# Side-chain changes in a minibinder against an OmpH family protein

## The starting design and its interface

The starting design was a 67-residue minibinder that laid its first two helices against a helical surface of the target, an OmpH family outer membrane protein from Bacteroidota. All structures and binding effects described here were computed, not measured in a laboratory.

Target sequence: MKKILLASVFLFTILGTSLAQDKYGHCNFGSLVSMLPGTKAADTELAAYRDQLVKKGEDMATAFQQKVTQYYQDSQSGEHTPKTLGEREQALQQEQQTILAYEQEVQQKVAEKRDTLLEPLVTQVQEAIAKVAKANGYVMIFDTSAFNVVLFAEESADITDMVKAELGLQ

Starting binder sequence: QSDAERSIDEFEELLEGLFEKLKAAVEKGGKPSPADIQALKFFVFLLEQAGVKGLEEVKELIKKVSQ

Modelled complex:
């Protein structure tokens, strides 16, 4: 009776100390997003959007270039006054400023469109990670896709394959 | 962007051609036409507004021929 009770207390104490551990995982978030079928569709849409904006910029640049060439020909002909040529210079200067401003606007619009297209894809992966983490008792999942942020991670704590399965990926 | 680069390249070609024309006229002891001087000034202005650097030699020629 006493020996059995002492063994039971000792065994319970050992088991109790090993049951209270936090579980941490990691995954390659950027890789998961890149694998989504929706990411290919987003990339195609972004490329089409950028190509539309670039086409407009090409047309503006071509028209401007033709006007500069015409200005130079007119300046060489001797048939135009300095006042008239100066007015053309001023008009061309304004057109150049418009083209330069448009090029900056395109960069901003493409970046904003990219962020808008990525938002639902990012959310989809975040929800899949949360579901896998809750089902497997993880308290935190760290993103390993950022350069030089996670310097070491055990392979056994990698949940990327479970998240791929949750997303229906191979 | 390729359009901005192509546009700058073509200005630079026009600039180079006009620069050599004025330089040759000065070497022969002639005075370049006022229209050529103004066109060169304008091309330098457009290139500087587009952020092009290294136009010091062209600007020095403009000073010489504008006095």
């Amino acid at each position: 009776m006493k020996k059995i009770l002492l063994a039971s207390v000792f065994l319970f104490t050992i088991l109790g100390t090993s049951l209270a551990q936090d579980k941490y995982g990691h995954c390659n978030f950027g890789s998961l997003v890149s694998m989504l079928p929706g990411t290919k569709a987003a990339d195609t849409e972004l490329a089409a959007y950028r190509d539309q904006l670039v086409k407009k910029g090409e047309d503006m640049a071509t028209a401007f270039q033709q006007k500069v060439t015409q200005y130079y020909q007119d300046s060489q002909s001797g048939e135009h006054t300095p006042k008239t040529l100066g007015e053309r210079e001023q008009a061309l200067q304004q057109e150049q400023q418009t083209i330069l401003a448009y090029e900056q606007e395109v960069q901003q619009k493409v970046a904003e469109k990219r962020d808008t297209l990525l938002e639902p894809l990012v959310t989809q992966v975040q929800e899949a990670i949360a579901k896998v983490a809750k089902a497997n008792g993880y308290v935190m999942i760290f993103d390993t896709s950022a350069f030089n942020v996670v310097l070491f991670a055990e392979e056994s704590a990698d949940i990327t394959d479970m998240v791929k399965a949750e997303l229906g990926l191979q | 962007q390729s359009d901005a680069e192509r546009s700058i390249d073509e200005f630079e070609e026009l600039l180079e051609g006009l620069f050599e024309k004025l330089k040759a006229a000065v070497e022969k002891g002639g005075k370049p036409s006022p229209a050529d001087i103004q066109a060169l000034k304008f091309f330098v202005f457009l290139l500087e507004q587009a952020g092009v650097k290294g136009l010091e030699e062209v600007k020095e020629l403009i000073k010489k021929v504008s006095q």

Along binder helix 1, Asp3 lay against target Glu58, Glu10 against target Gln65, and Phe11 against target Phe64 and Val68. On helix 2, binder Phe42 and Phe43 covered a largely hydrophobic patch around target Tyr71. Binder Lys21 and Asp36 hydrogen-bonded to target Gln76, Gln38 to target Glu89, and the Leu46 backbone to target Gln96.

## The helical faces opposite target Phe64 and Tyr71

Candidate 1 combined S7L, F11I and F43I, and its predicted affinity was about that of the start. Binder Leu7 rested against target Ala61 and Phe64, where serine had only grazed Phe64. Binder Ile11 kept target Val68 but lost Phe64, and Ile43 made no lasting contact. New packing by binder Leu7 and Leu46, the latter against target Phe64 and Val68, may have offset the missing rings. The start was retained.

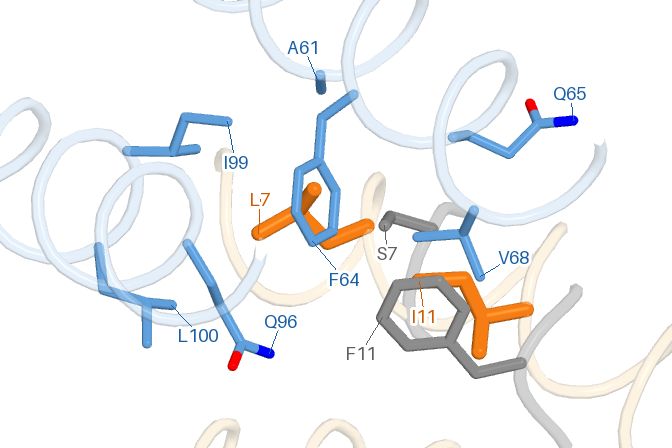
S7L and F11I near target Ala61, Phe64 and Val68, with old side chains in gray, new ones in orange and target residues in blue. These views use one predicted model apiece and draw its polar contacts as dashes; a bond that most other predictions lack is treated as absent in the text.

Candidate 2 paired E10Q with F42K, and the predicted effect was strongly negative. Binder Glu10 had touched target Gln65, while Phe42 had nestled among target Tyr71, Glu89 and Leu92. The variant could not be placed reliably. Lysine probably replaced the ring's broad nonpolar surface poorly, though neither change was tested alone.

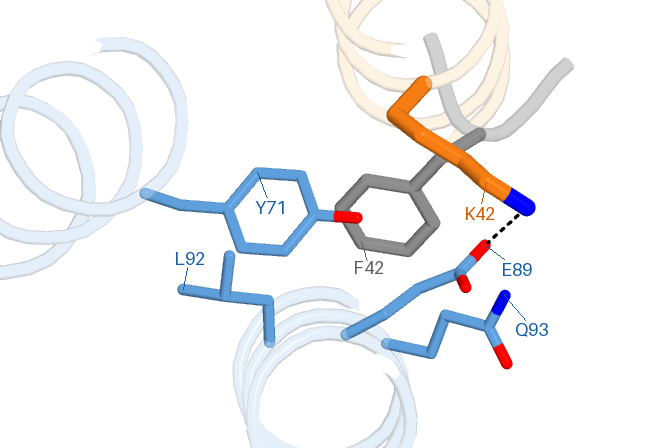
F42K beside target Tyr71, Glu89 and Leu92.

Candidate 3, with D3Y, Q38V and F45M, underperformed the start in silico. It removed the like-charge pairing of binder Asp3 with target Glu58, but also the side chains that had hydrogen-bonded to that residue's backbone and to target Glu89, and the ring resting on target Gln93. Its binding mode was uncertain, and the costs could not be separated.

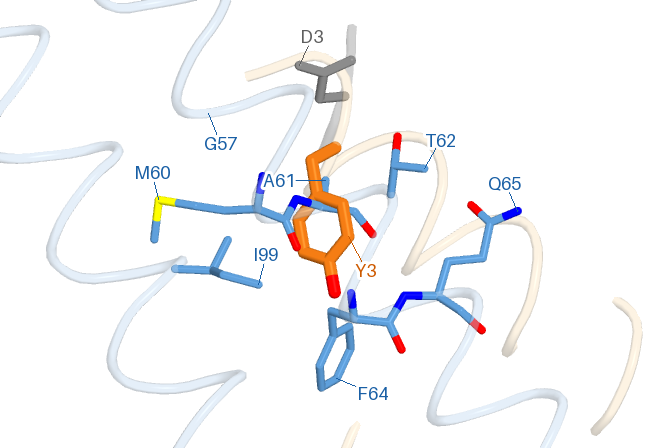
D3Y laid onto the earlier design's pose, near target Gly57, Ala61 and Ile99.

Candidate 4 carried F11L, D36E and F42A and was predicted to weaken binding greatly. No dependable complex emerged. Alanine could hardly fill the space binder Phe42 had occupied between target Tyr71 and Leu92, a plausible cause, although the changes facing target Val68 and Gln76 could have contributed.

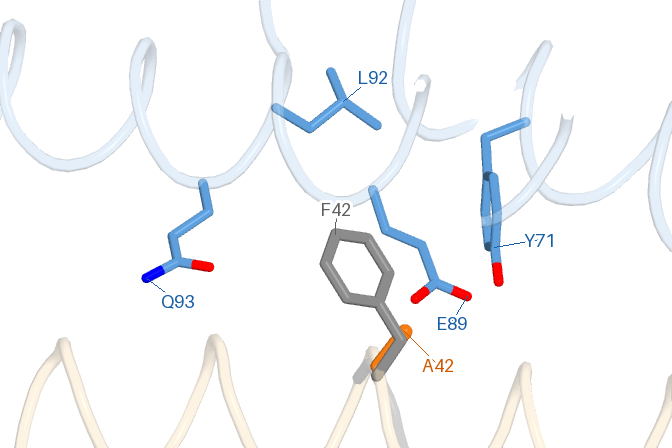
F42A superimposed on the earlier design's pose, with target Tyr71, Glu89 and Leu92.

Candidate 5 made the single change A39E, and predicted affinity was much lower. Binder Ala39 had lightly brushed target Tyr71, Tyr72 and Ser75. The variant found no clear placement, suggesting that a longer, charged side chain was difficult to bury beside those rings.

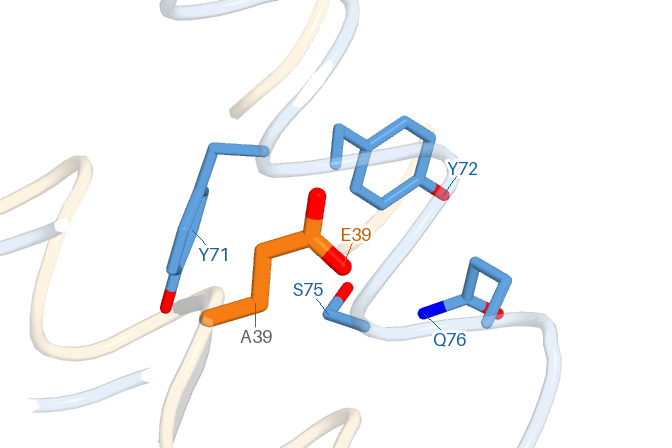
A39E laid onto the earlier design's pose, facing target Tyr71, Tyr72 and Ser75.

Candidate 6 combined S7A with F11L and outperformed the start in silico, becoming the best design so far. Binder Ala7 met target Gln65 instead of grazing Phe64, while Leu11 kept target Val68 and gave up Phe64. These contacts did not obviously explain the gain. Alanine and leucine both favor helices, so the pair may have stabilized helix 1.

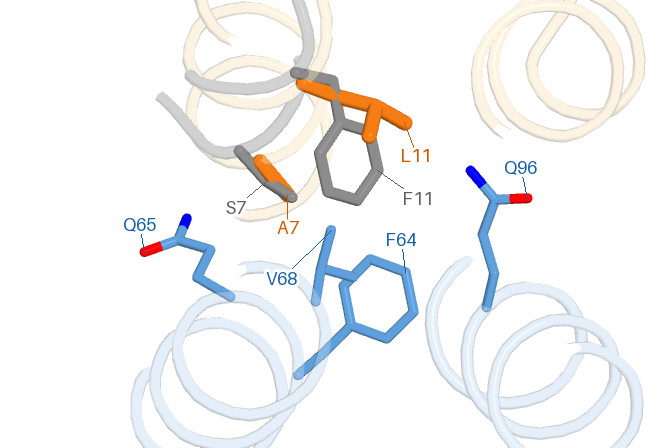
S7A and F11L opposite target Phe64, Gln65 and Val68.

Candidate 7 added Q38R and F42I to that design, with a strongly negative predicted effect. The changes replaced the amide bonded to target Glu89 and the ring lying against target Tyr71 and Leu92, leaving the complex poorly defined. Hydrophobicity alone may not have sufficed at binder position 42, but the arginine could equally have been responsible.

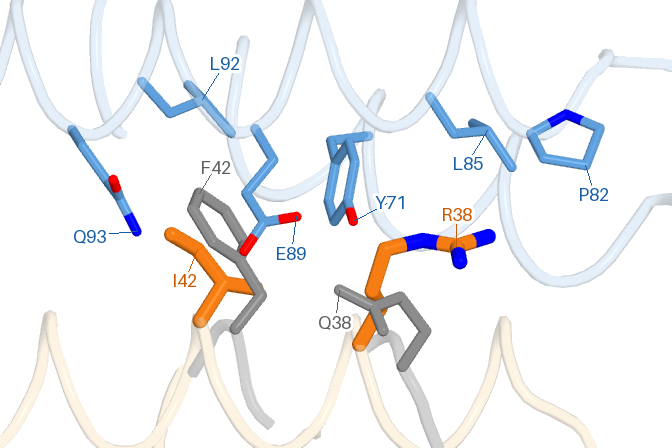
Q38R and F42I near target Tyr71, Leu85, Glu89 and Leu92.

## The binder's N-terminus and the adjoining helical faces

Candidate 8, S2T, left predicted affinity essentially unchanged and was not kept. Binder Ser2, in a loop, had only skimmed target Glu103, and threonine made no persistent contact. A hydrogen bond from the binder's Ala4 backbone to that glutamate also disappeared without evident cost.

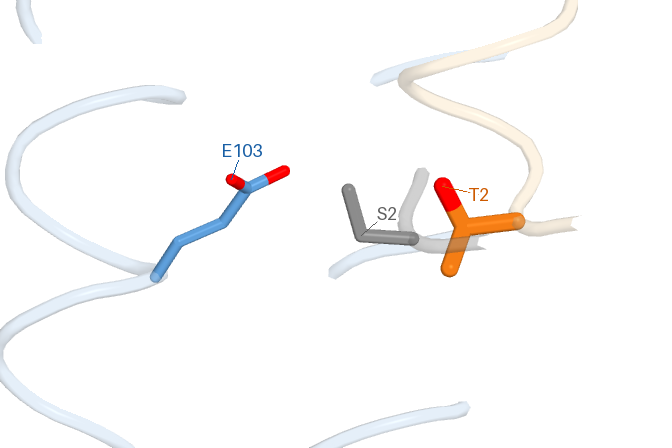
S2T beside target Glu103.

Candidate 9 brought together S2R, D36N and L46S and underperformed by a wide margin in silico. Binder Ser2 had been peripheral, whereas Asp36 had bonded to target Gln76 and Leu46 had leaned against target Gln96. Losing the leucine's bulk was a plausible cause, but there was no trustworthy structure to confirm it.

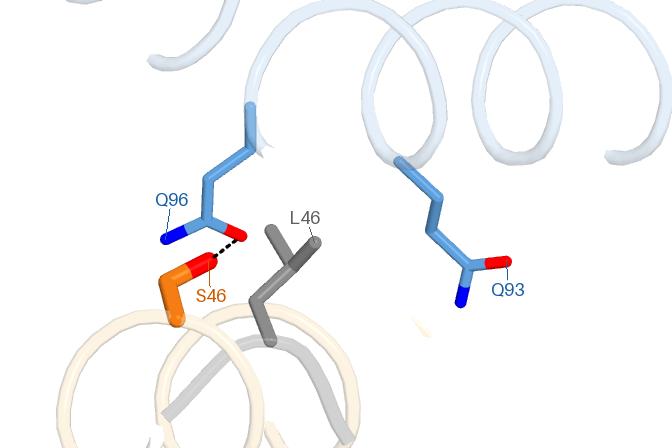
L46S near target Gln93 and Gln96.

Candidate 10, A4S, had a neutral predicted effect and was set aside. Binder Ser4 hydrogen-bonded to target Glu103, which the alanine backbone had already engaged, so the hydroxyl apparently added little.

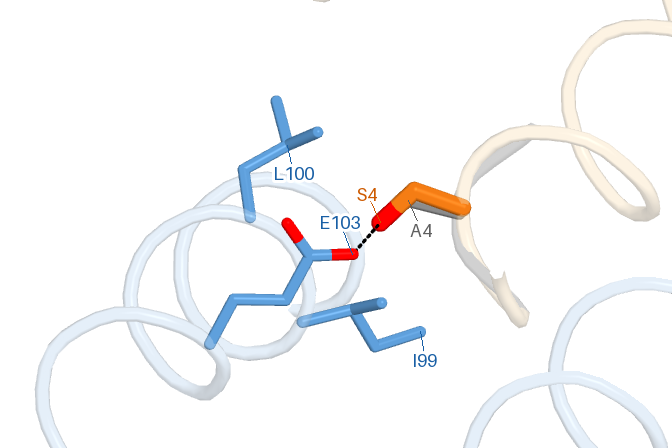
A4S next to target Ile99, Leu100 and Glu103.

Candidate 11 carried D3R, L14Y and F43L, and predicted affinity fell sharply. Binder Asp3 had contacted target Gly57 and Glu58, Leu14 had met target Tyr72, and Phe43 had spanned target Tyr71 and Tyr72. Arginine offered a complementary charge, but reshaping the contacts with the tyrosines may have outweighed any benefit. The variant's position remained unresolved.

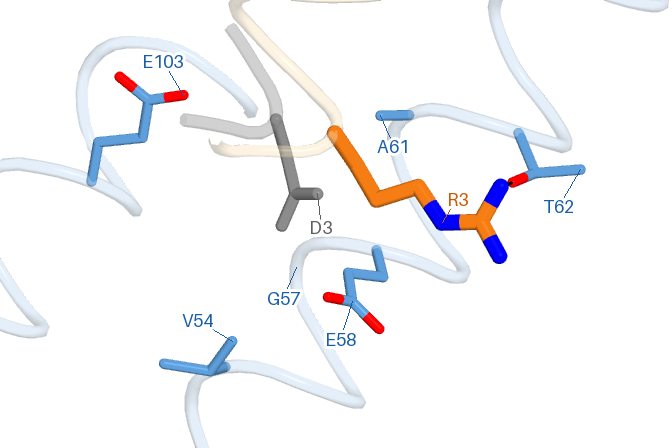
D3R among target Val54, Gly57, Glu58 and Glu103.

Candidate 12, pairing E10A with F43I, was predicted to weaken binding substantially. It shortened the binder side chains facing target Gln65 and target Tyr71 and Tyr72, and gave no reliable arrangement. Because F43I had been tolerated in candidate 1, the loss may have reflected E10A or a lack of compensating contacts.

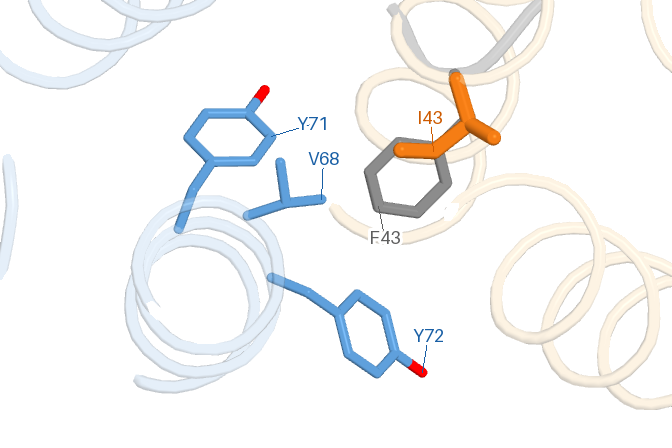
F43I opposite target Val68, Tyr71 and Tyr72.

Candidate 13 combined A39L with F45Y, and the predicted effect was negative. Binder Ala39 had sat at the edge of target Tyr71 and Ser75, and Phe45 against target Gln93. The new contacts could not be established. Crowding at binder position 39 would fit both this result and A39E, although the added tyrosine hydroxyl could also have mattered.

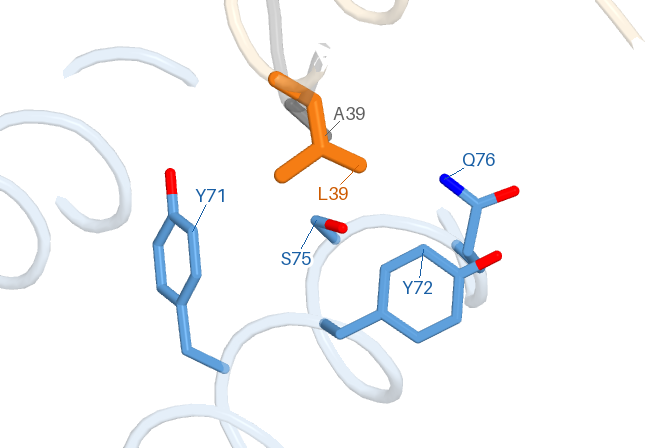
A39L facing target Tyr71, Tyr72 and Ser75.

## Polar contacts around target Gln96, Gln76 and Glu89

Candidate 14 introduced A7Y, E10R and Q49N, and predicted affinity was higher, making it the best design so far. Binder Tyr7 kept alanine's contact with target Gln65, added Phe64 and hydrogen-bonded to target Gln96. Binder Arg10 stayed against target Gln65 and reached Thr69 with a hydrogen bond. The shorter Asn49 of the binder retained a bond to target Gln96 but lost Gln97. The longer reach at binder positions 7 and 10 probably helped, though no change was isolated.

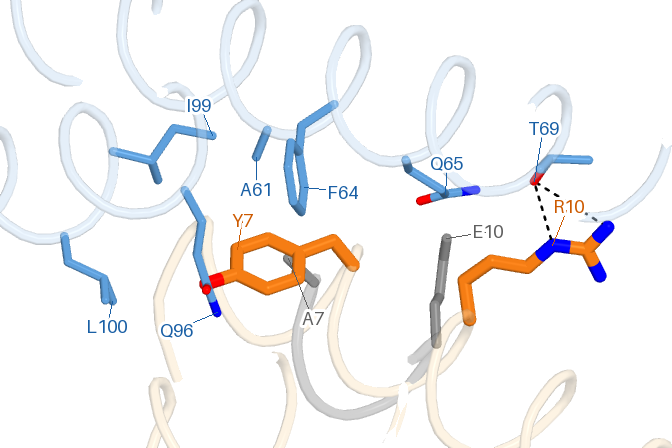
A7Y and E10R with target Phe64, Gln65, Thr69 and Gln96.

Candidate 15 added L18E, D36Q and F43I and performed about as well as candidate 14 in silico. Binder Glu18 stayed against target Tyr72 and gained hydrogen bonds to it and to Gln76, while binder Gln36 lost the aspartate's bond to that glutamine. Binder Ile43 kept target Tyr72 but not Tyr71. Elsewhere, binder Gln38 reached target Pro82 and Leu85, and Arg10 lost its bond to target Thr69. Gains and losses appeared to cancel, and the changes were not kept.

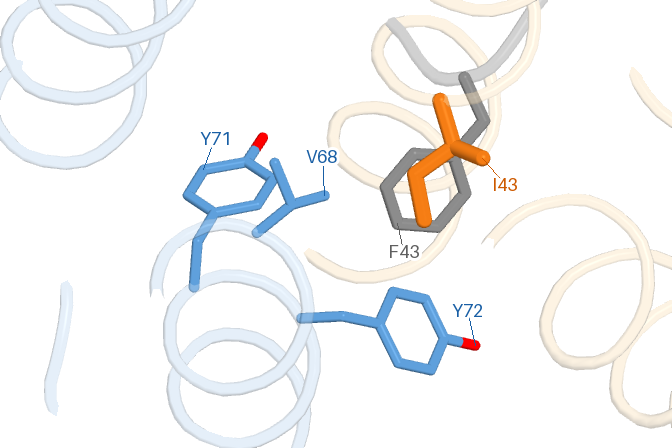
F43I beside target Val68, Tyr71 and Tyr72.

Candidate 16 tested Q38V alone, and the predicted effect was strongly negative. Binder Gln38 had hydrogen-bonded to target Glu89, which valine's short, nonpolar side chain could not do. No convincing complex formed in the prediction, suggesting that this polar contact helped position helix 2, although valine's weaker preference for helices might also have contributed.

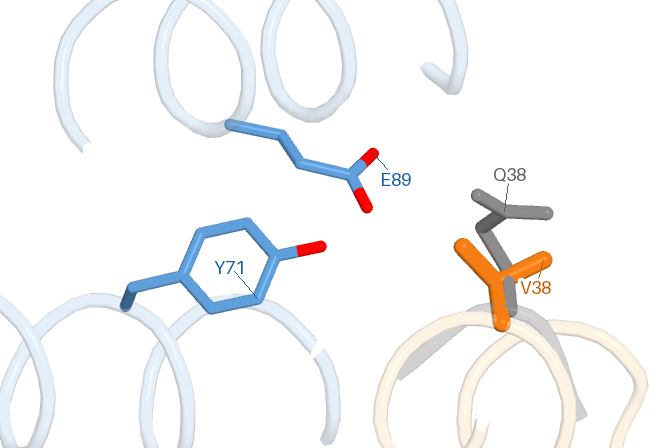
Q38V near target Tyr71 and Glu89.

Candidate 17, L46Y, had much lower predicted affinity. Binder Leu46 had fitted against target Gln96 while its backbone bonded to the same residue. The variant had no well-defined placement, possibly because the rigid ring was too large for this close approach. Together with the candidate containing L46S, this suggested a preference for a medium-sized nonpolar side chain.

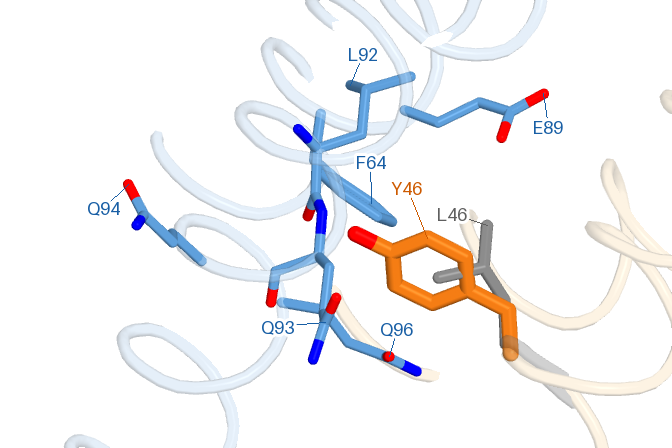
L46Y superimposed on the earlier design's pose, near target Phe64, Leu92, Gln93 and Gln96.

## The surfaces around target Gly57 and Glu89

Candidate 18 combined D3P, Q38R and F42P and greatly underperformed in silico. It replaced binder side chains that had engaged target Gly57, the Glu58 backbone, Glu89 and the Tyr71 patch, and its binding geometry was uncertain. Proline lacks a backbone amide hydrogen and may have distorted helix 2 at position 42, though the other changes could have shared the cost.

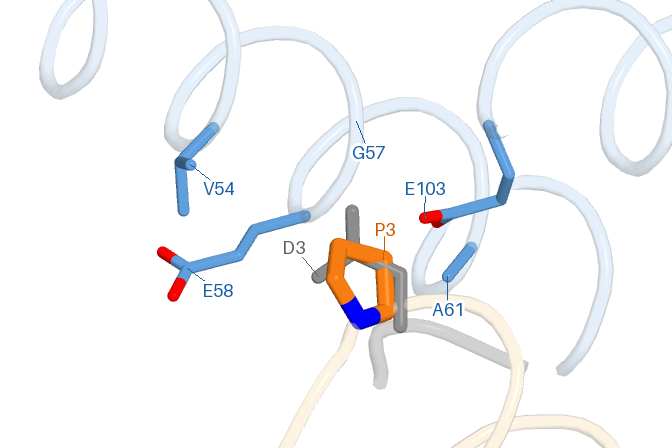
D3P near target Val54, Gly57 and Glu58.

Candidate 19, D3F, was predicted to strengthen binding and was kept. Binder Asp3 had touched target Gly57 and bonded to the Glu58 backbone. Phenylalanine gave up that bond but settled among target Val54, Gly57, Glu58, Ile99, Tyr102, Glu103 and Val106, with its own backbone bonding to Glu103. The gain probably came from filling a hydrophobic pocket and removing a negative charge from its acidic rim. The similar D3Y had appeared only alongside other changes, including Q38V, which could have masked a benefit.

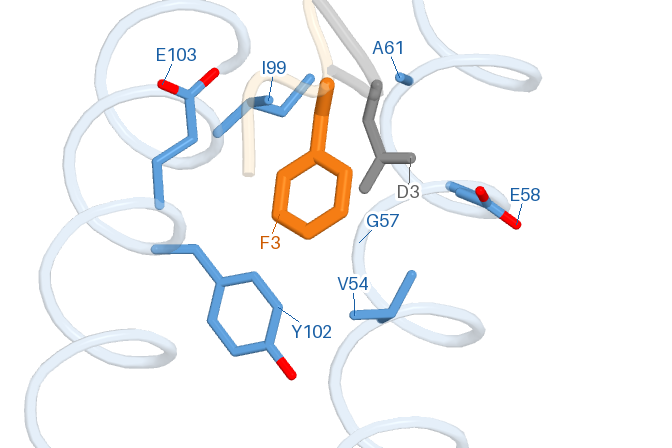
D3F among target Val54, Gly57, Glu58, Ile99, Tyr102 and Glu103.

## The interface as a whole

Candidate 19 was the best design overall and far outperformed the start in silico. It differed from the start by D3F, S7Y, E10R, F11L and Q49N, and its interface was predicted with confidence.

Final binder sequence: QSFAERYIDRLEELLEGLFEKLKAAVEKGGKPSPADIQALKFFVFLLENAGVKGLEEVKELIKKVSQ

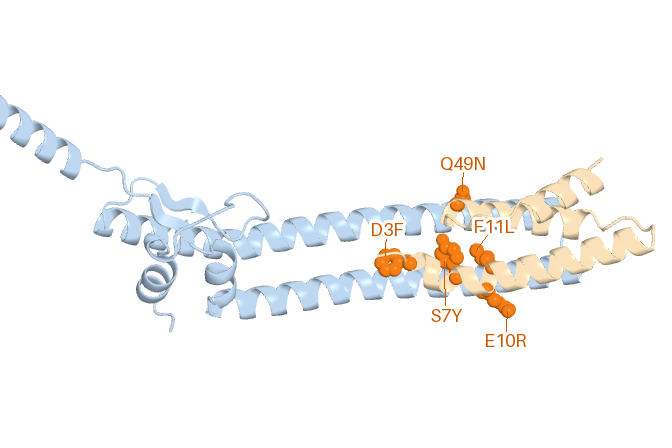
The final complex, with the target in pale blue, the binder in pale orange and side chains that differ from the start as orange spheres.

On binder helix 1, the predictions favored phenylalanine at position 3, in the pocket lined by target Val54, Ile99, Tyr102 and Val106. They also favored side chains that both packed and hydrogen-bonded: Tyr7 toward target Phe64 and Gln96, and Arg10 toward target Gln65 and Thr69. These residues, like Leu11 against target Val68 and Asn49 on helix 2, were supported only in combination.

On binder helix 2, the predictions favored a hydrogen-bonding glutamine at position 38 for target Glu89, a small residue at 39 beside target Tyr71, and leucine at 46 against target Gln96. An aromatic ring appeared preferable at 42, since every candidate lacking it had much lower predicted affinity, though each carried other changes. Binder Phe43 was replaceable only in candidates that gained contacts elsewhere, while small changes at positions 2 and 4 mattered little. The clearest choices to avoid, according to the predictions, were valine at 38, glutamate at 39 and tyrosine at 46.